User: What surface of the target does the binder cover?

Expert: The target is a putative transcriptional regulator of the ArsR family, possibly just one domain of it. The site spans helices and neighbouring strands and loops, mixing nonpolar side chains with lysines and arginines.

User: Here is the target: MVVDQLRRSLSDDETDRLFQALADATRRDIVARVTAGEYSVSGLAALYTMSFAAVQKHVAVLERASLVTKEKRGREQIVRGNHEGLQKARHLLDQLELIWRQRASRIADILAEDDERDLP

And the starting binder, a 64-residue minibinder: DPDFVALESVEFFDEKDGEYYTATKSIDKDDGNIWHFISEDGEGLMAYEDNEMTMEDAIEAFLA

Backbone model:
Amino acid sequence: MVVDQLRRSLSDDETDRLFQALADATRRDIVARVTAGEYSVSGLAALYTMSFAAVQKHVAVLERASLVTKEKRGREQIVRGNHEGLQKARHLLDQLELIWRQRASRIADILAEDDERDLP
Amino acid sequence: DPDFVALESVEFFDEKDGEYYTATKSIDKDDGNIWHFISEDGEGLMAYEDNEMTMEDAIEAFLA
């Protein structure tokens, strides 16, 4: 069965955008900061010594990947981590980890069966 | 370079705070229409990415 392939087919573009967005050190640092606290886009620009346009491009990539959201507050945009987006990444990684746990459990079962079969 | 992709700029007044702002439209080959909002002092404040927005829509959203 290609359940994993079917799930990736249903959201392949979103999954690709998510992991491609995280494949940049600056964007990972932005996500960490805006998940721990709130930052305006201009505040991020000042923090990284980057132009507003440069930071906005990073934020746009993150927003398209659903890793952050922007909210208007007065005349600023506040950037926050997006729990839903991070959950998608965690879910995929959890599925991979589950496969390894199932393999470890199966190996333990095989070893227990061999011990029983070795009885005279 | 963001400067050579800029297509439109409009200065407008916000009656609520008594300040002037500048809205700039540019096009990014990857992101489409980008609307930048700049304070009187030249500081970037907001950006919207929306290919369905007009300049009037973007200014209205900024002022809301």
């Amino acid at each position: 069965m290609v359940v994993d392939q079917l799930r990736r087919s249903l959201s392949d573009d979103e999954t690709d955008r998510l992991f491609q967005a995280l494949a940049d050190a600056t964007r990972r640092d932005i996500v960490a900061r805006v998940t721990a606290g709130e930052y305006s886009v201009s505040g991020l620009a000042a923090l990284y010594t980057m132009s507003f346009a440069a930071v906005q491009k990073h934020v746009a990539v993150l927003e398209r990947a659903s890793l952050v959201t922007k909210e208007k507050r007065g005349r600023e945009q506040i950037v926050r981590g997006n729990h839903e987006g991070l959950q998608k990444a965690r879910h995929l990684l959890d599925q991979l980890e589950l496969i390894w746990r199932q393999r470890a459990s199966r190996i333990a079962d095989i070893l227990a069966e061999d011990d029983e079969r070795d009885l005279p | 370079d963001p400067d050579f992709v800029a297509l439109e700029s409009v200065e407008f007044f916000d009656e609520k705070d008594g300040e002037y702002y500048t809205a700039t439209k540019s096009i990014d080959k990857d992101d489409g229409n980008i609307w930048h909002f700049i304070s009187e002092d030249g500081e970037g404040l907001m950006a919207y990415e929306d290919n369905e927005m007009t300049m009037e829509d973007a200014i209205e959203a900024f002022l809301a």

Expert: Every structure and binding outcome here is a computer prediction, not a measurement. The starting binder has no reliable pose on the target, so its contacts are unknown.

User: What happens with glutamate in place of the binder's Asp14 and methionine in place of Leu45, both on strands?

Expert: Predicted affinity falls. The mutant also lacks a reliable pose, so no contacts explain it.

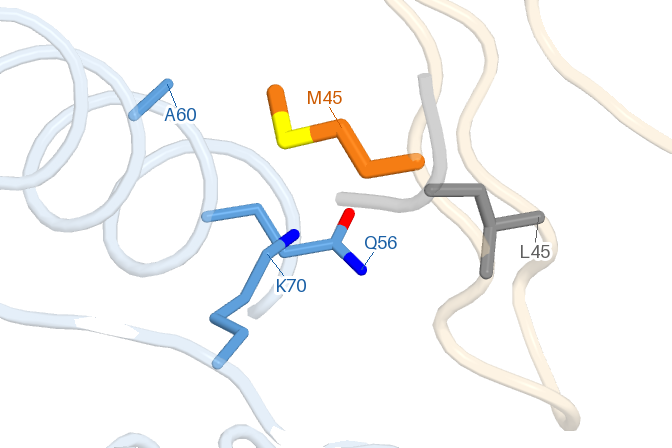
Methionine (orange) in place of Leu45 (gray) near target Gln56, Ala60 and Lys70 (blue), with the old binder overlaid on the new pose. These views use one predicted model apiece and draw its polar contacts as dashes; some don't hold up in repeat predictions, and the text doesn't count them.

User: And tyrosine in place of Asp14, with leucine in place of Phe62 on the binder's helix?

Expert: Again predicted affinity falls, and the binder's placement stays uncertain.

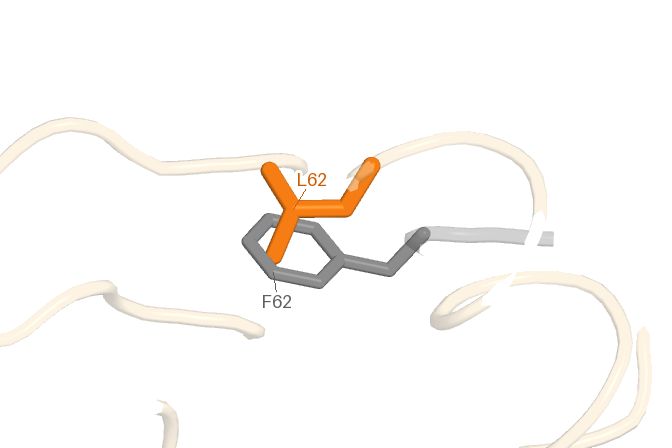
Leucine in place of Phe62, old binder overlaid on the new pose, with no target residue nearby.

User: Threonine in place of Leu45, with alanine in place of the helix's Leu63?

Expert: Predicted affinity falls, still without a dependable pose. The starting design remains the parent sequence, against which mutants are compared.

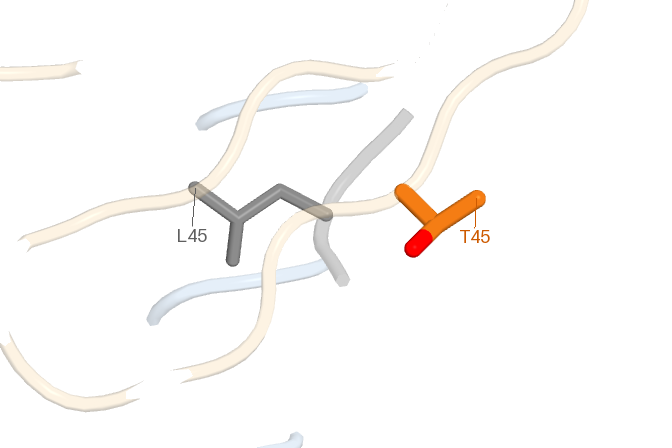
Threonine in place of Leu45, old binder overlaid on the new pose, with no target residue nearby.

User: How about glutamate in place of Tyr21, on the second strand, and isoleucine in place of Leu45?

Expert: Predicted affinity rises sharply, and this becomes the parent sequence. Glu21 forms a salt bridge with target Arg75, while Ile45 grazes target Phe52, Arg75 and Glu76. Charge pairing may help, as may isoleucine's preference for strands, but neither mutation is tested alone.

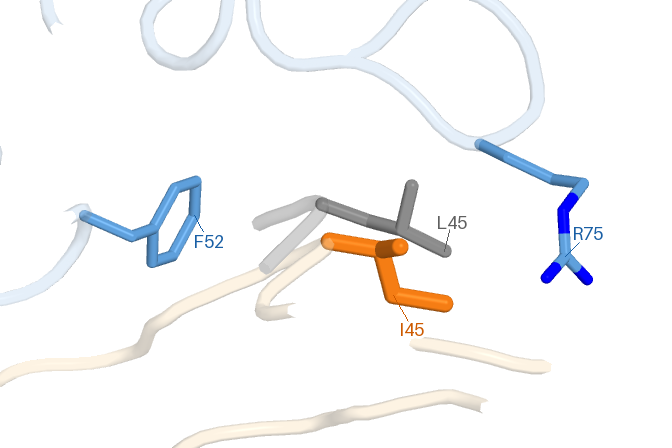
Isoleucine in place of Leu45, beside target Phe52 and Arg75.

User: Binder Met46, on the fourth strand, rests against target Lys72, Glu76 and Gln77, while Ser9 has no lasting contact. What about threonine in place of Ser9 and alanine in place of Met46?

Expert: There is a steep fall in predicted affinity, and the pose becomes unreliable. Either mutation could be responsible.

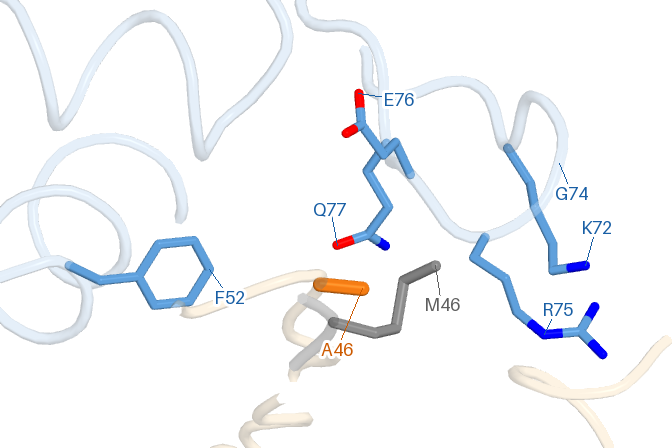
Alanine in place of Met46, near target Lys72, Glu76 and Gln77.

User: Suppose alanine in place of Met46 comes with asparagine in place of Asp3, a loop residue brushing target Lys57?

Expert: Predicted affinity falls steeply here too, with no trustworthy pose.

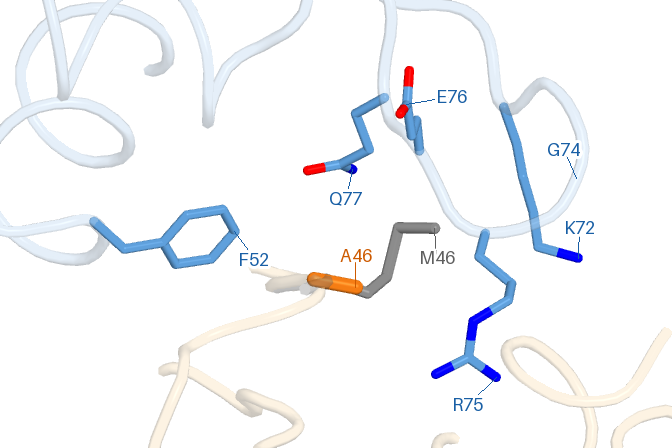
Alanine in place of Met46, overlaid on the earlier pose near target Lys72, Glu76 and Gln77.

User: And alanine in place of Met46 alone?

Expert: That suffices for a large fall in predicted affinity and loss of the pose. This particular parent sequence seems to depend on methionine's long side chain for packing.

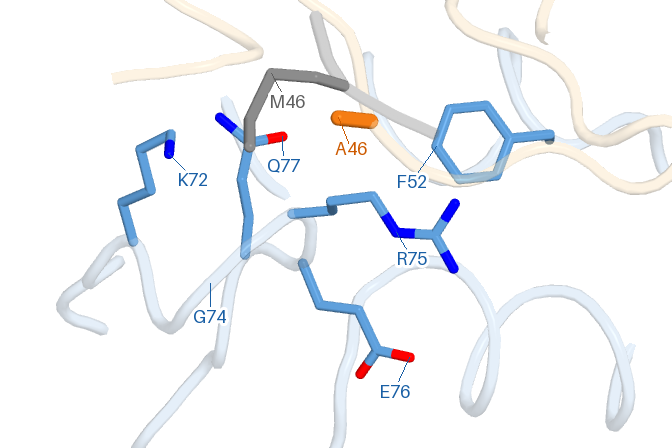
Alanine in place of Met46, with target Phe52, Lys72, Glu76 and Gln77.

User: Binder Lys16, in a loop, makes no steady contact. What does glutamate in place of Lys16 do?

Expert: Predicted affinity rises, and the mutation is kept. Glu16 forms a salt bridge with target Arg75, which gives up its contacts with binder Asp17 and Glu21 and gains a hydrogen bond to the backbone of binder Phe62. A negative charge probably suits the arginine's surroundings better than a positive one.

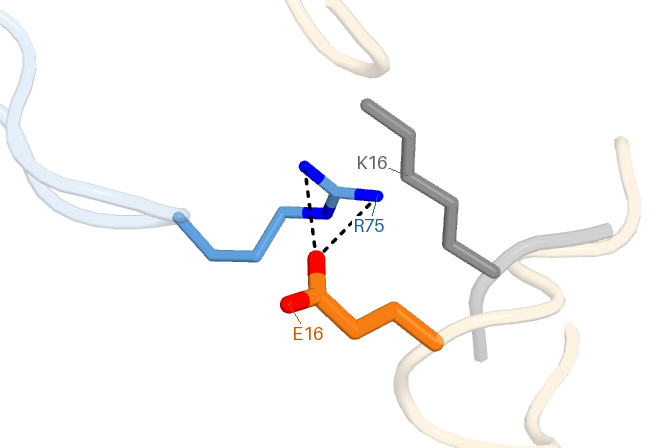
Glutamate in place of Lys16, beside target Arg75.

User: Now consider tyrosine in place of Glu21, phenylalanine in place of His36 and alanine in place of Met46. Of those, only Met46 steadily touches the target, at Lys72, Glu76 and Gln77.

Expert: Predicted affinity rises, and all three enter the parent sequence. Tyr21 skims target Arg75, Phe36 stays off the interface, and Ala46 packs against target Gln77. The backbone of binder Ala47 gains a hydrogen bond to target Lys70. Perhaps a small residue lets the strand settle closer once the surrounding sequence has changed, though no single mutation can be credited.

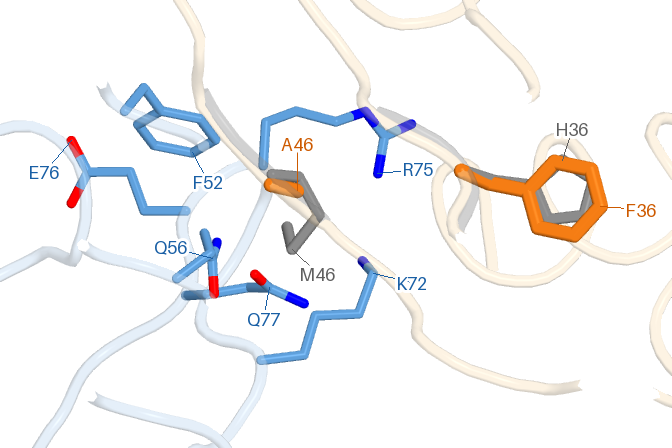
Alanine in place of Met46 and phenylalanine in place of His36, with target Phe52, Gln56 and Gln77.

User: What about valine in place of Ala46, which sits against target Gln77?

Expert: Predicted affinity falls. Valine reaches target Glu76 as well as Gln77, but binder Ala47 loses its backbone hydrogen bonds to target Lys70 and Gln77. In this arrangement, the branched side chain may hold the strand away.

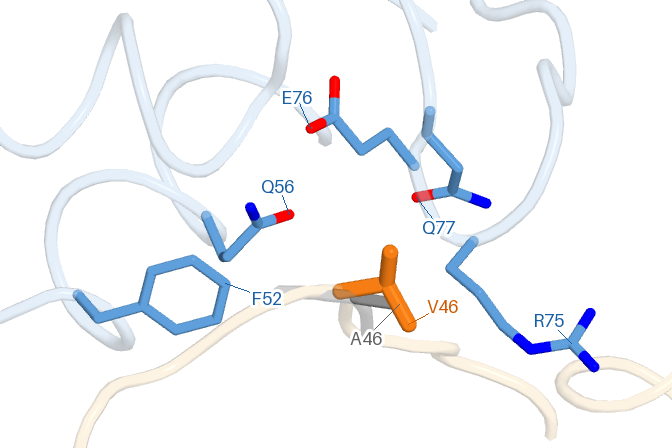
Valine in place of Ala46, near target Glu76 and Gln77.

User: On the same strand, Tyr48 only brushes target Gln77. Tryptophan in place of Tyr48?

Expert: This gives a rise in predicted affinity and is carried forward. Trp48 touches Gln77 just as lightly, but binder Ala47 now packs against target Phe52. The benefit may be indirect, with the larger ring adjusting how the strand sits.

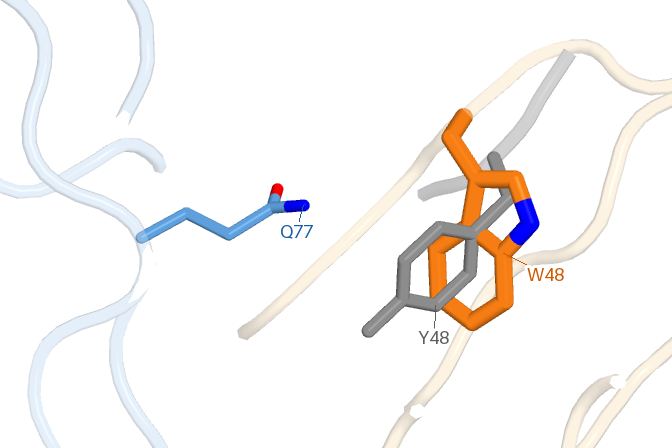
Tryptophan in place of Tyr48, beside target Gln77.

User: Aspartate in place of Pro2, a loop residue with no lasting target contact?

Expert: Predicted affinity is essentially unchanged, so the parent sequence stands. Asp2 finds no partner, and a new salt bridge from binder Asp3 to target Lys57 brings no evident gain.

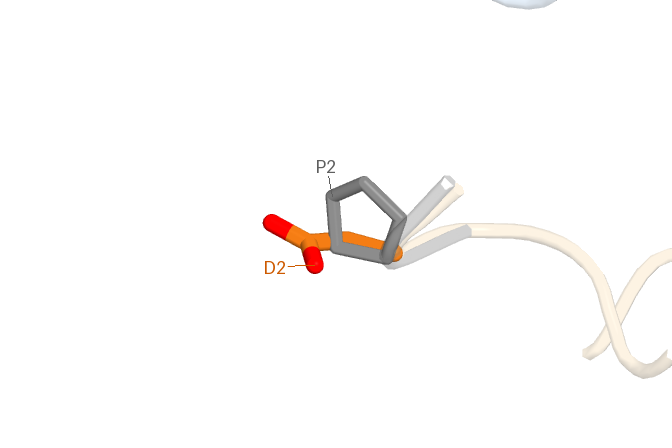
Aspartate in place of Pro2, with no target residue nearby.

User: Binder Glu49 forms a salt bridge with target Arg64. Phe62 lies against target Arg75, and its backbone hydrogen-bonds to Lys72 and Arg75. What about lysine in place of Glu49 and leucine in place of Phe62?

Expert: Predicted affinity holds about level, and neither is kept. Lys49 loses the bridge and merely grazes target Ala60, while Leu62 preserves phenylalanine's contacts. The bridge appears dispensable, unless the two mutations offset each other.

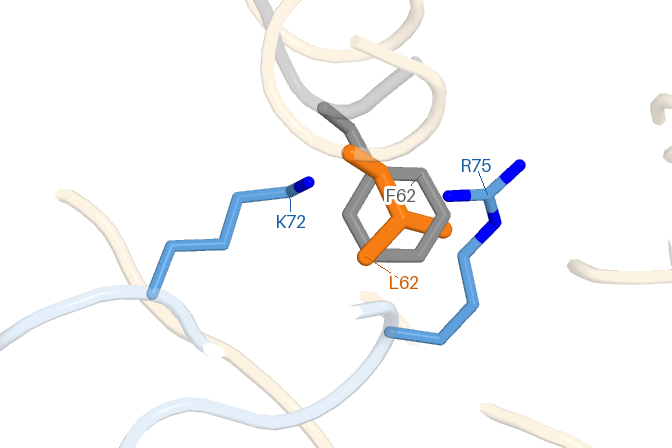
Leucine in place of Phe62, beside target Lys72 and Arg75.

User: Take methionine in place of Asp1, serine in place of Ala46 and isoleucine in place of Phe62. Asp1 hydrogen-bonds to target Ser51 and touches Ala53, Ala46 meets Gln77, and Phe62 holds Lys72 and Arg75.

Expert: Predicted affinity falls a long way. Met1 keeps the Ala53 contact but loses the hydrogen bond. Ile62 keeps its backbone bonds but stops packing against Arg75, which binder Tyr21 and Ile45 now meet. Ser46 adds a hydrogen bond to Gln77. The lost contacts may outweigh the new ones, but the blame cannot be divided.

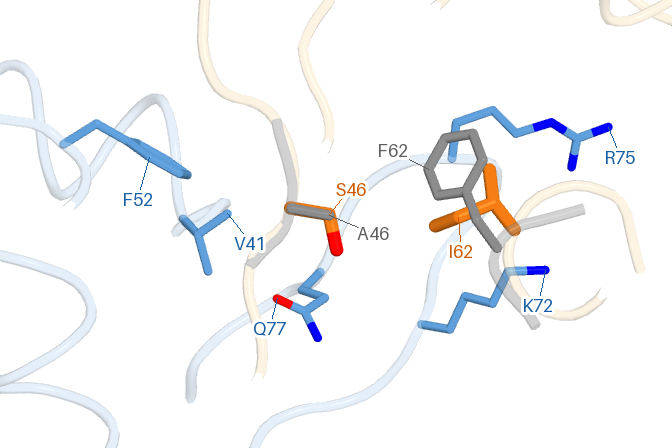
Serine in place of Ala46 and isoleucine in place of Phe62, with target Lys72, Arg75 and Gln77.

User: Leucine in place of Ala23, on the second strand and clear of the target?

Expert: Little changes in predicted affinity, and it is not adopted. Leucine makes no steady contact either, which probably explains the tolerance.

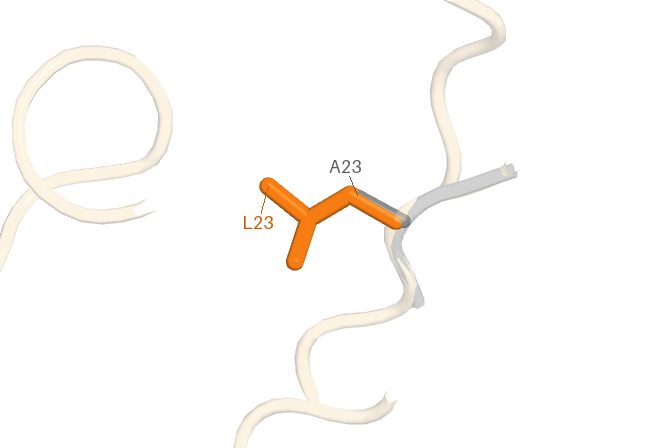
Leucine in place of Ala23, with no target residue nearby.

User: Binder Phe37, on the third strand, packs against target Phe52 and Ala53. Valine in place of Phe37?

Expert: Predicted affinity falls. Valine retains Phe52, but both it and binder Asp1 lose touch with Ala53, while binder Ala61 gains a backbone hydrogen bond to target Lys72. The broad ring probably covers this nonpolar patch better.

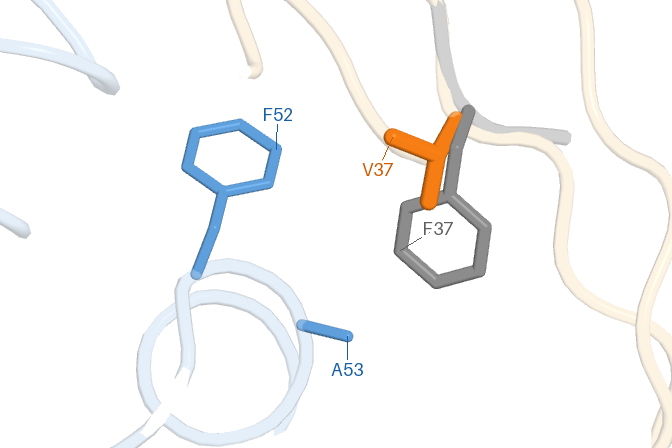
Valine in place of Phe37, facing target Phe52 and Ala53.

User: What about serine in place of Asp3 and phenylalanine in place of Ile45? Asp3 brushes target Lys57, and Ile45 lightly touches target Val41, Ser42, Phe52, Arg75 and Gln77.

Expert: The mutant shows a fall in predicted affinity. Ser3 still brushes Lys57, and Phe45 remains in light contact, trading Ser42 for Glu76. Lost charge or added bulk could matter, but the contacts give no clear answer.

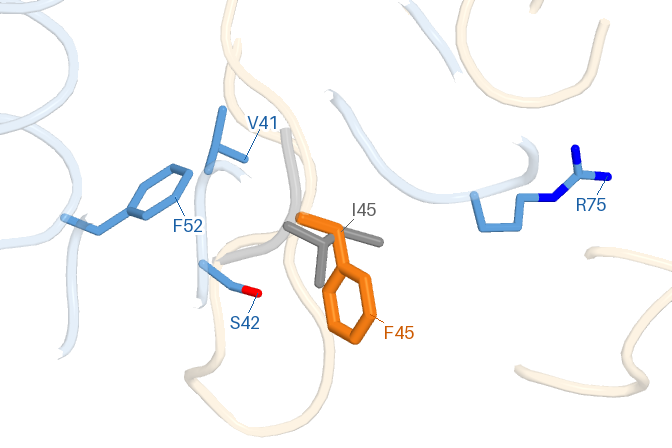
Phenylalanine in place of Ile45, near target Val41, Ser42, Phe52 and Arg75.

User: Glutamate in place of Asp30 and serine in place of Asn33? Asp30, in a loop, forms a salt bridge with target Lys57, and Asn33 has no steady contact.

Expert: Predicted affinity stays about the same, as does the parent sequence. Glu30 keeps the bridge and Ser33 has no partner, so either acid seems to serve.

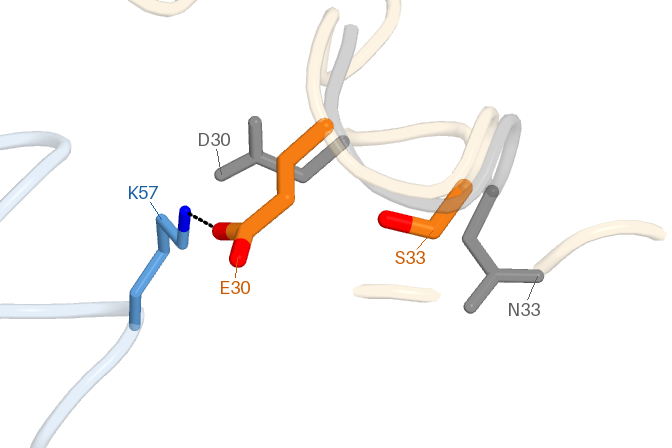
Glutamate in place of Asp30 and serine in place of Asn33, with target Lys57.

User: And methionine in place of Asp14, with leucine in place of Phe37? Asp14 forms a salt bridge with target Arg75, and Phe37 covers target Phe52 and Ala53.

Expert: Predicted affinity falls sharply. Met14 only packs against Arg75, which now engages binder Asp17 and Tyr21 and loses its hydrogen bonds to the backbone of Phe62 and Leu63. Leu37, like valine, keeps Phe52 but misses Ala53, as does Asp1. Both mutations plausibly contribute.

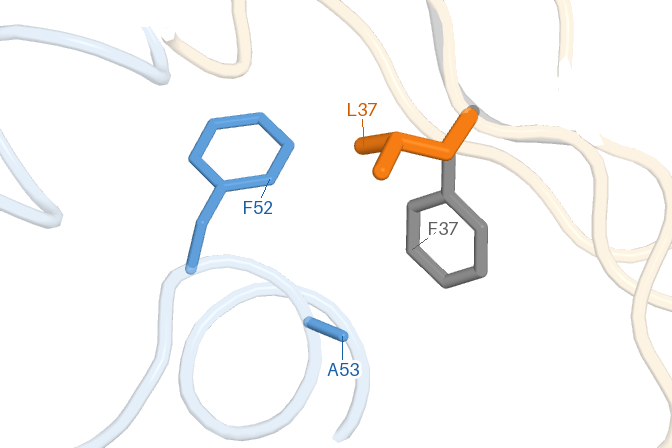
Leucine in place of Phe37, facing target Phe52 and Ala53.

User: Which design comes out best overall?

Expert: The parent sequence carrying Glu16, Phe36, Ile45, Ala46 and Trp48, with Tyr21 restored. Its predicted affinity is far above the start's, and its modelled interface is confident: DPDFVALESVEFFDEEDGEYYTATKSIDKDDGNIWFFISEDGEGIAAWEDNEMTMEDAIEAFLA

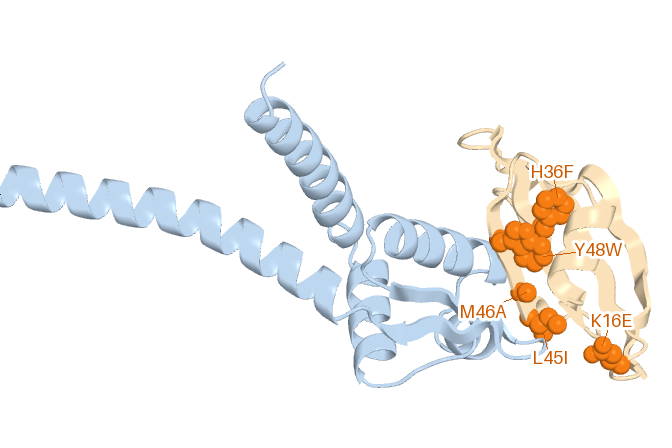
The final complex, target pale blue and binder pale orange, with side chains that differ from the start as orange spheres.

User: So what does this target want from a binder?

Expert: The predictions favor an aromatic ring at binder position 37 over target Phe52 and Ala53, with Phe4 and Trp35 covering the adjoining helical surface. They favor acids facing the target's positive charges: positions 14 and 16 near Arg75, and 28 and 30 at Lys57. Glu49's bridge to Arg64 looks less important.

Backbone hydrogen bonds also carry the modelled interface, from binder Ala47 to target Lys70 and Gln77, and from binder residues 62 to 64 to target Lys72 and Arg75. Around them, the favored side chains are isoleucine at 45, alanine at 46, tryptophan at 48, and phenylalanine or leucine at 62.

The predictions argue against shrinking Phe37, putting lysine at 16 or valine at 46, and probably against removing Asp14's charge. They also caution against judging position 46 in isolation, since alanine there is favored only in the later background.